The target was a KTSC domain-containing protein from Gracilibacillus: MMKTTTFNRQLWELNSFDSISYDKEKKLLCIYFFNGITLEFHSISEEIIFQFILETNKEGFIEERLKTTFPFHEVTCPSSVHLNM

The starting antibody Fv, its heavy (H:) and light (L:) chains each numbered sequentially, was: VH: DVQLQESGPSLVKPSQTLSLTCSVTGDPIRIELGSWIRKFPGNRLEYMGFVTSSGWTYYNPSLKSRISITRDTSKNQYYLDLNSVTTEDTATYYCANGPIEYWGQGTLVTVSA VL: DIVLTQSPATLSVTPGNSVSLSCRASQSIGKRLHWYQQKSHESPRLLIKYASKLESGIPSRFSGSGSGTDFTLSINSVETEDFGMYFCQQGQSSLYTFGGGTKLEIK

This is the structural model for those sequences.
Amino acid sequence: MMKTTTFNRQLWELNSFDSISYDKEKKLLCIYFFNGITLEFHSISEEIIFQFILETNKEGFIEERLKTTFPFHEVTCPSSVHLNM
Amino acid sequence: DVQLQESGPSLVKPSQTLSLTCSVTGDPIRIELGSWIRKFPGNRLEYMGFVTSSGWTYYNPSLKSRISITRDTSKNQYYLDLNSVTTEDTATYYCANGPIEYWGQGTLVTVSA
Amino acid sequence: DIVLTQSPATLSVTPGNSVSLSCRASQSIGKRLHWYQQKSHESPRLLIKYASKLESGIPSRFSGSGSGTDFTLSINSVETEDFGMYFCQQGQSSLYTFGGGTKLEIK
């Protein structure tokens, strides 16, 4: 079951993302960046999610802990919403 | 600024459920993370767990069969329920928000016959 | 569980002198160690996060150092308002744990 959490940008001083989704059974973490890229991290235990939720430097956690420790890949989701130009 | 305030009974009998409320006020009012921590006589601090704005919970394994942490976003409140208390649960209970930067004033709960 | 051992349990100091408080972790926690101050009848107050990052509004006489398992909180030229309890807390695991505290008292 996928659960989604949105963080307060001002409280956490976030510049690149504010939403994540986690599926405990699949051990899948998705991070939704404002530039339209989604990072999918695999083999993510609940413990890592709890550490991320508690982390005050979340963007640093992504770069220094998640990307260096766990397998991940980029997903670019095509979206018709950005076509309203 | 965020302000947190614990409320609930100061005396609970053994075997009953200890129930506390954390009320959060200030700007911003949005509640992302509610934690409970307790301080025993003798200054030992114990992290009890947290609940997120989406309802995701973490509980200290030593309490997992007795603890429930819940929230009501419409009231900006978090709740602690600790079942089957004993005198060893006598402590000052604190709620906290964010990465444990803001603490409530604490409320002493005594478990006694 | 990650056990944090603080020493000494009590530290007596004359105002104006400097002190160092120790916190040791039972396993490596990187720099995920935080320091709190609790004065009598007050809530804990965050002083230092991530071993060495001074929290906003905390006097510069406070500093922290260390990584891995061995951490130090230093207070340069202790002032009378600094007396009270000091706790370390690890943020490496989701089960946050605290040290037993060091009481800083007037000599």

All structures and binding effects here were computed rather than measured, and may be mistaken.

## Step 1: H:Leu33 and H:Pro99

Changing H:Leu33 to Val and H:Pro99 to Ser lowered predicted affinity. In the starting design, the first baseline, the leucine in CDR-H1 had rested against target Ile53, and the proline in CDR-H3 against target Trp12 and Thr56. The variant could not be placed reliably on the target. Both changes removed nonpolar surface, which may have loosened the fit, but their effects could not be separated.

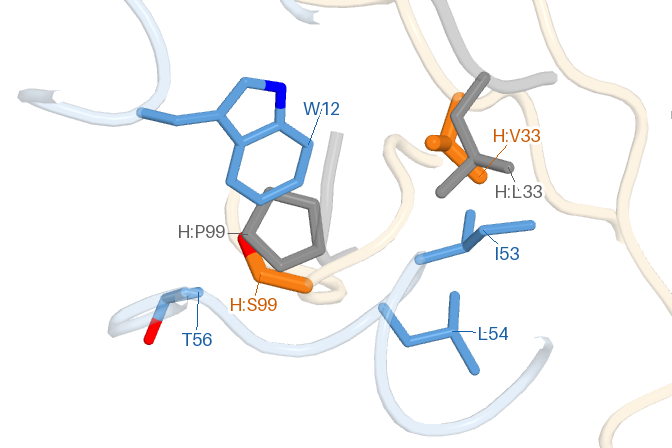
H:Leu33 to Val and H:Pro99 to Ser near target Trp12, Ile53, Leu54 and Thr56, with old side chains gray, new ones orange and target residues blue. Dashes in these pictures mark polar contacts in a single prediction; a bond that most other predictions lack is treated as absent in the text.

## Step 2: H:Glu32 and L:Ser94

H:Glu32 to Ala with L:Ser94 to Leu gave a much poorer predicted binder. The glutamate had hydrogen-bonded to target Trp12 and the backbone of Asn8, while the CDR-L3 serine had bonded to target Glu47. Neither new side chain could form hydrogen bonds, a plausible reason why no dependable binding arrangement emerged.

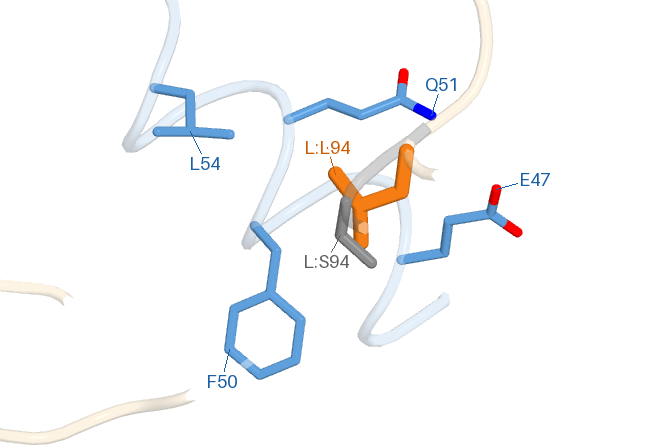
L:Ser94 to Leu beside target Glu47, Phe50, Gln51 and Leu54.

## Step 3: H:Tyr58 and L:Tyr50

With H:Tyr58 changed to Val and L:Tyr50 to Asn, the design was less likely to bind, by the model. The heavy-chain tyrosine had lain against target Phe50, and the light-chain one had hydrogen-bonded to the target's Glu55 and Thr56. The new complex was too uncertain to interpret, so the loss of either ring could have been responsible.

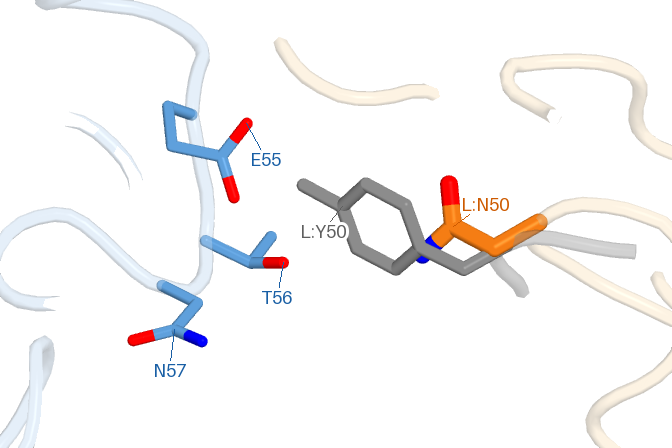
L:Tyr50 to Asn beside target Glu55, Thr56 and Asn57.

## Step 4: H:Tyr58 and L:Tyr50

H:Tyr58 to Phe and L:Tyr50 to Arg left predicted affinity essentially unchanged. Phenylalanine still met target Phe50, suggesting that this contact needed no hydroxyl. Arginine gave up the tyrosine's hydrogen bonds and leaned on target Asn57, while L:Lys49 gained a salt bridge to target Glu13. Gains and losses may have cancelled, and the baseline stayed.

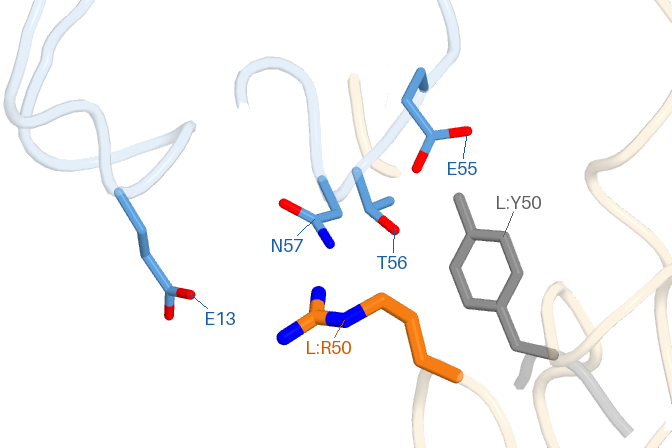
L:Tyr50 to Arg with target Glu13, Glu55, Thr56 and Asn57.

## Step 5: H:Glu32 and L:Gln92

The predicted effect of H:Glu32 to Ser and L:Gln92 to Tyr was strongly negative. No trustworthy complex was obtained. Serine was uncharged and perhaps too short to reach the glutamate's partners, target Asn8 and Trp12. The glutamine had bonded to target Gln51 through its own backbone, which tyrosine could also do, although a bulky ring might have disturbed the loop.

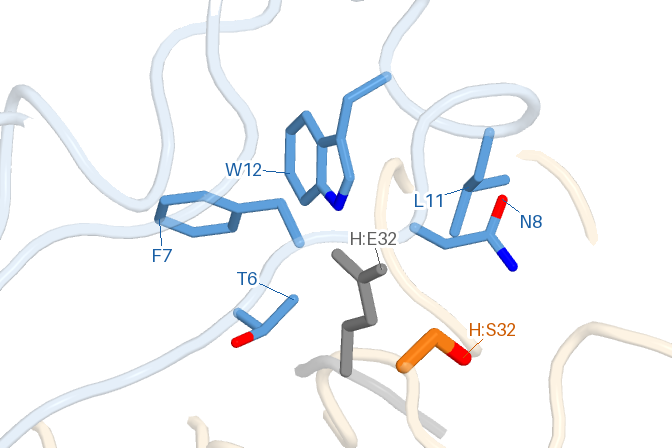
H:Glu32 to Ser among target Phe7, Asn8, Leu11 and Trp12.

## Step 6: H:Glu32 and L:Tyr96

Changing H:Glu32 to Asp and L:Tyr96 to Leu was expected to enhance affinity greatly. Aspartate kept the hydrogen bonds to target Trp12 and the Asn8 backbone, and its packing shifted from Phe7 toward Leu11. Leucine preserved the tyrosine's contact with target Leu54.

In CDR-H2, H:Thr52 and H:Ser53 gained hydrogen bonds to target Thr5 and the Thr6 backbone, respectively, though L:Tyr50 lost its bond to the target's Thr56 backbone. Smaller side chains that still served the same partners may have let the antibody settle closer to the target's strand. Both changes entered the new baseline.

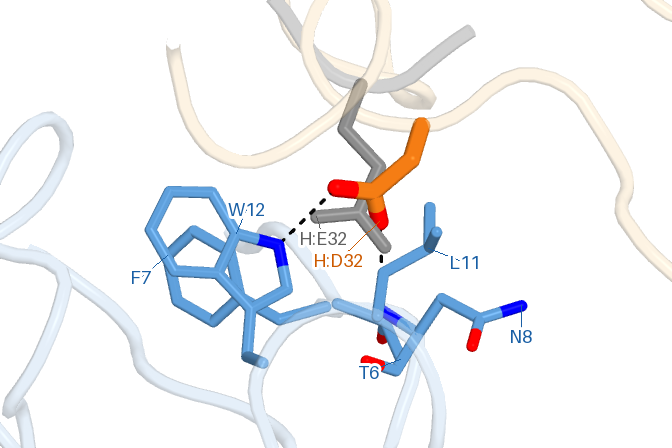
H:Glu32 to Asp among target Phe7, Asn8, Leu11 and Trp12.

## Step 7: H:Ile31 and H:Thr57

Predicted affinity fell when H:Ile31 became Arg and H:Thr57 became Ile. Position 31 had no stable contact with the target in either form, and position 57 only grazed target Phe50. Despite some new CDR-H2 contacts, H:Asp32 lost its hold on target Asn8 and H:Leu33 left target Trp12. The cost therefore seemed indirect, perhaps through a shift in CDR-H1.

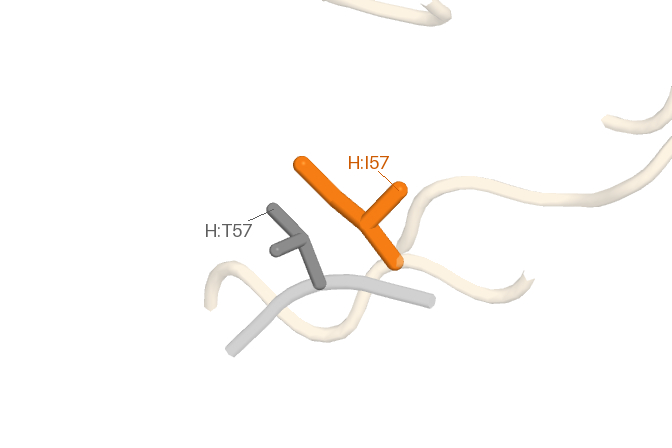
H:Thr57 to Ile, with no target residue near enough to be drawn.

## Step 8: H:Ser53 and H:Ser54

H:Ser53 to Thr together with H:Ser54 to His made binding far less likely, by the model. The serines had hydrogen-bonded to target Thr5 and the backbone of Thr4 and Thr6. Threonine hardly reached Thr6, histidine lay against Thr4 and Thr5 without bonding, and H:Thr52 also lost its bond to Thr5. This close approach to the strand apparently left little room for larger side chains.

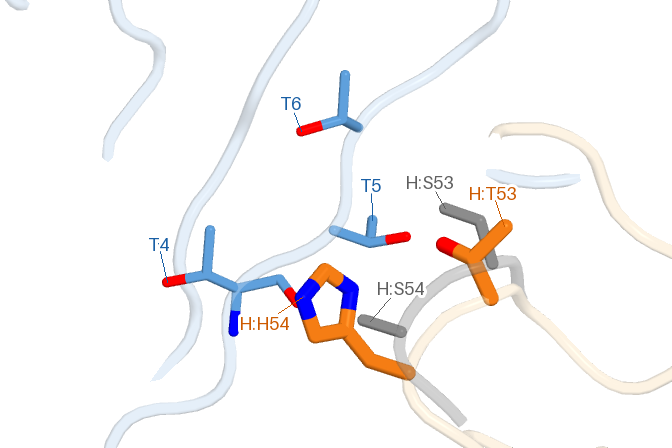
H:Ser53 to Thr and H:Ser54 to His along target Thr4, Thr5 and Thr6.

## Step 9: H:Ile29 and H:Asp32

Changing H:Ile29 to Met and H:Asp32 to Gly sharply reduced predicted affinity. Methionine extended the isoleucine's contact with target Leu11 to Asn8 and Gln10. Glycine, however, lost the bonds to target Asn8 and Trp12. The added packing probably could not make up for the missing carboxylate.

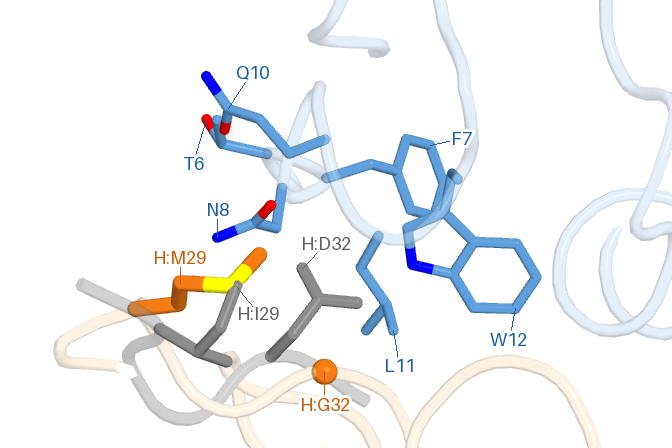
H:Ile29 to Met and H:Asp32 to Gly near target Asn8, Gln10, Leu11 and Trp12.

## Step 10: H:Leu33 and H:Trp56

H:Leu33 to Val with H:Trp56 to Ile produced a better predicted binder. Valine retained target Trp12 and Ile53 and added Phe7. Isoleucine stayed on target Ile53, exchanging the tryptophan's contacts with Thr5, Tyr22 and Ile49 for one with Lys3. L:Lys49 formed a salt bridge to target Glu13, while H:Asp32 lost some packing and H:Thr52 its bond to target Thr5.

Compact branched side chains seemed to suit the surface around Ile53, and both joined the baseline. In hindsight, H:Pro99 to Ser became the likelier cause of the decline in step 1, although the background had differed.

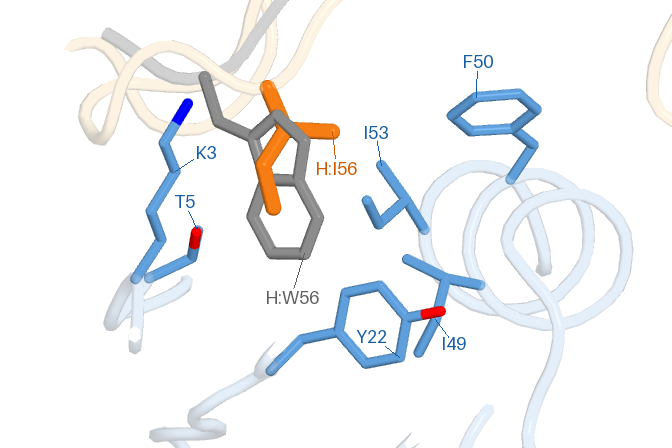
H:Trp56 to Ile near target Lys3, Thr5, Tyr22, Ile49 and Ile53.

## Step 11: H:Pro28 and H:Thr57

The predicted effect of H:Pro28 to Leu and H:Thr57 to Ile was neutral. Before and after, these positions only brushed target Asn8 and Phe50, respectively, so the extra nonpolar surface presumably found little to cover. Neither change was kept. The tolerance of H:Ile57 here cast suspicion on H:Ile31 to Arg in step 7.

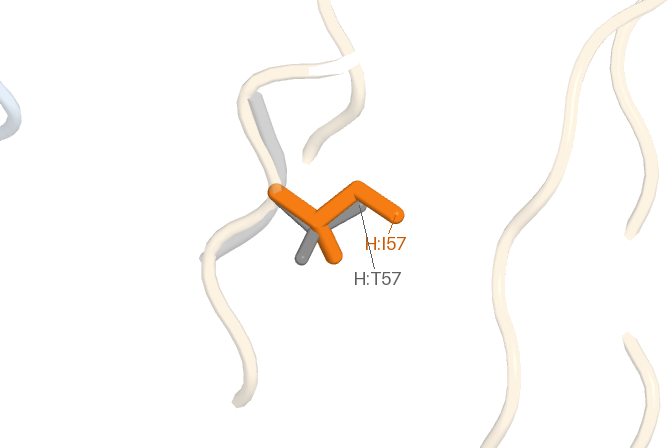
H:Thr57 to Ile, shown without target residues because none lay close enough.

## Step 12: L:Tyr50 and L:Ser93

Predicted affinity was higher after L:Tyr50 to Asn and L:Ser93 to Thr. Asparagine kept a hydrogen bond to target Thr56 but gave up the tyrosine's contacts with Glu55 and Asn57. Position 93 remained at the fringe of target Gln51. These contacts did not explain the gain. The pair became part of the baseline, hinting that H:Tyr58 to Val, or the earlier background, had been the problem in step 3.

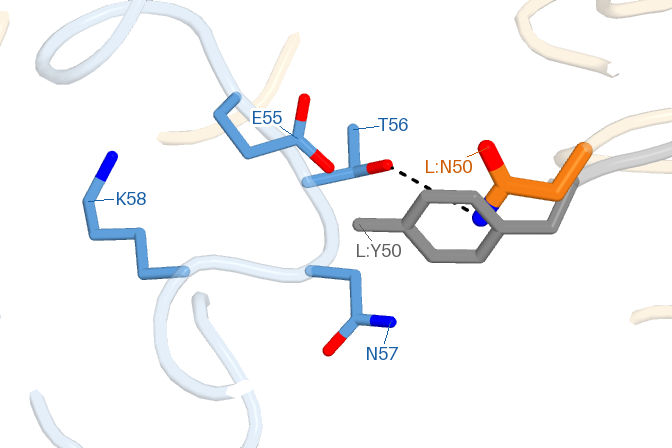
L:Tyr50 to Asn beside target Glu55, Thr56, Asn57 and Lys58.

## Step 13: H:Thr52 and H:Pro99

H:Thr52 to Leu and H:Pro99 to Trp were expected to reduce affinity substantially. Leucine added target Thr5 to the existing Ile53 contact. Tryptophan stayed against target Trp12 but traded Leu11 for Thr56. Meanwhile, H:Ile29 lost target Asn8 and Leu11, and the H:Arg30 backbone lost its bond to Asn8. The added bulk may have levered CDR-H1 away.

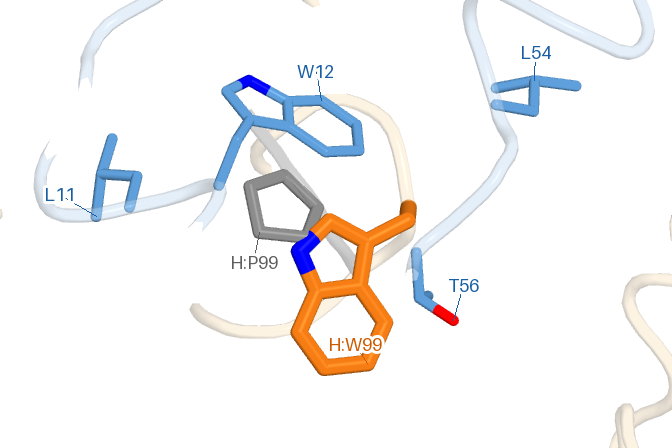
H:Pro99 to Trp among target Leu11, Trp12, Leu54 and Thr56.

## Step 14: H:Asp32 and L:Gln92

The design carrying H:Asp32 to Gly and L:Gln92 to Glu was a poorer predicted binder. Glutamate made a salt bridge to target Arg65, where glutamine had merely skimmed Gln51. Glycine again forfeited the bonds to target Asn8 and Trp12, and H:Ile29 and H:Arg30 lost their contacts too. One new charge pair apparently could not offset the loosening of a whole loop.

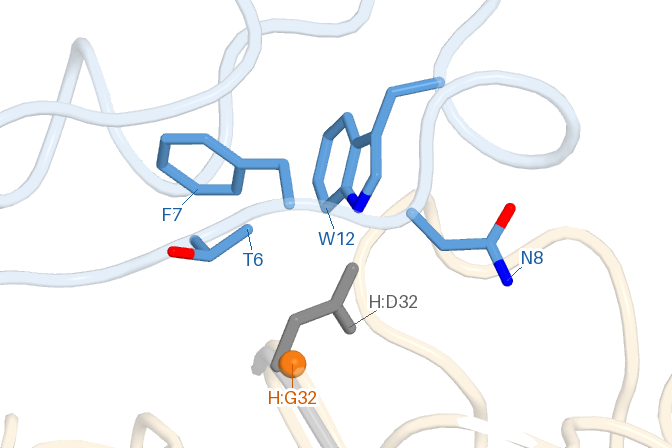
H:Asp32 to Gly near target Thr6, Phe7, Asn8 and Trp12.

## Step 15: H:Ser54 and H:Pro99

Changing H:Ser54 to Phe and H:Pro99 to Tyr had a large negative predicted effect. Phenylalanine covered target Thr4 and Thr5 but lacked the serine's hydrogen bond to Thr5. Tyrosine, like tryptophan before it, reached target Thr56 in place of Leu11. H:Ile29, H:Arg30 and H:Asp32 each lost a contact with target Asn8, again suggesting that large rings pushed the partners apart.

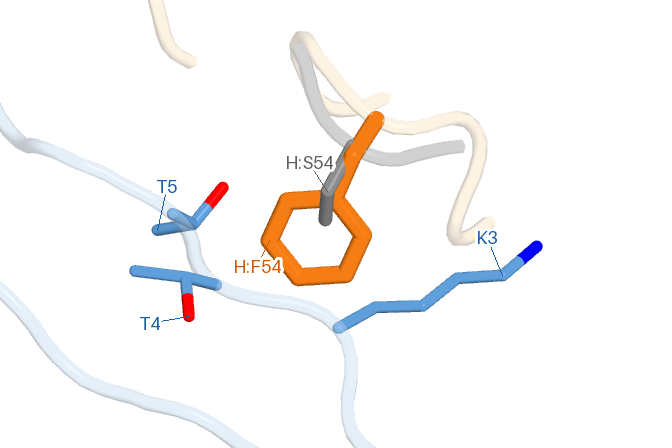
H:Ser54 to Phe beside target Lys3, Thr4 and Thr5.

## What the predictions favored

The best design came from step 12 and carried H:Asp32, H:Val33, H:Ile56, L:Asn50, L:Thr93 and L:Leu96. Its interface was modelled with confidence, and its predicted affinity was far above that of the start.

Its sequence was: VH: DVQLQESGPSLVKPSQTLSLTCSVTGDPIRIDVGSWIRKFPGNRLEYMGFVTSSGITYYNPSLKSRISITRDTSKNQYYLDLNSVTTEDTATYYCANGPIEYWGQGTLVTVSA VL: DIVLTQSPATLSVTPGNSVSLSCRASQSIGKRLHWYQQKSHESPRLLIKNASKLESGIPSRFSGSGSGTDFTLSINSVETEDFGMYFCQQGQTSLLTFGGGTKLEIK

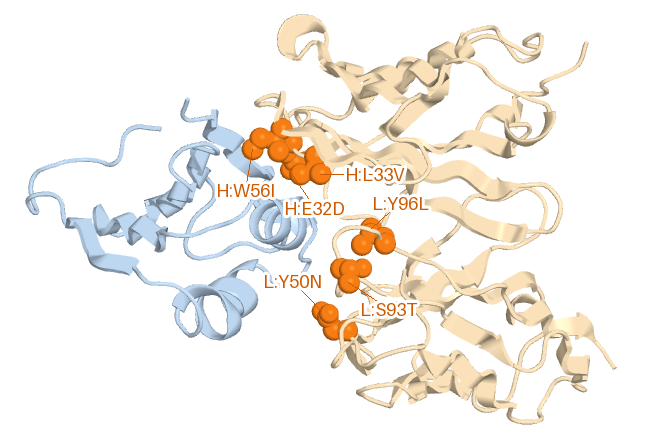
The whole final complex, with the target pale blue, the binder pale orange and side chains that differ from the start as orange spheres.

The predictions favored a short acidic side chain at H:32, bonding to target Asn8 and Trp12, with H:Ile29, the H:Arg30 backbone and H:Pro99 supporting the same patch. Along the target's strand at Thr4 to Thr6, they favored small serines at H:53 and H:54.

The helical face formed by target Phe50, Ile53 and Leu54 suited nonpolar partners: compact H:Val33, H:Ile56 and L:Leu96, alongside H:Phe50 and an aromatic ring at H:58. Polar contacts completed the rim, with L:Ser94 on target Glu47, L:Asn50 on Thr56, and salt bridges from L:Arg32 to Glu55 and L:Lys49 to Glu13.

Because changes came in pairs, these preferences remained inferences. The modelled results argued against removing the carboxylate at H:32, placing rings at H:54, replacing H:Pro99, or accepting extra contacts that cost CDR-H1 its hold on target Asn8.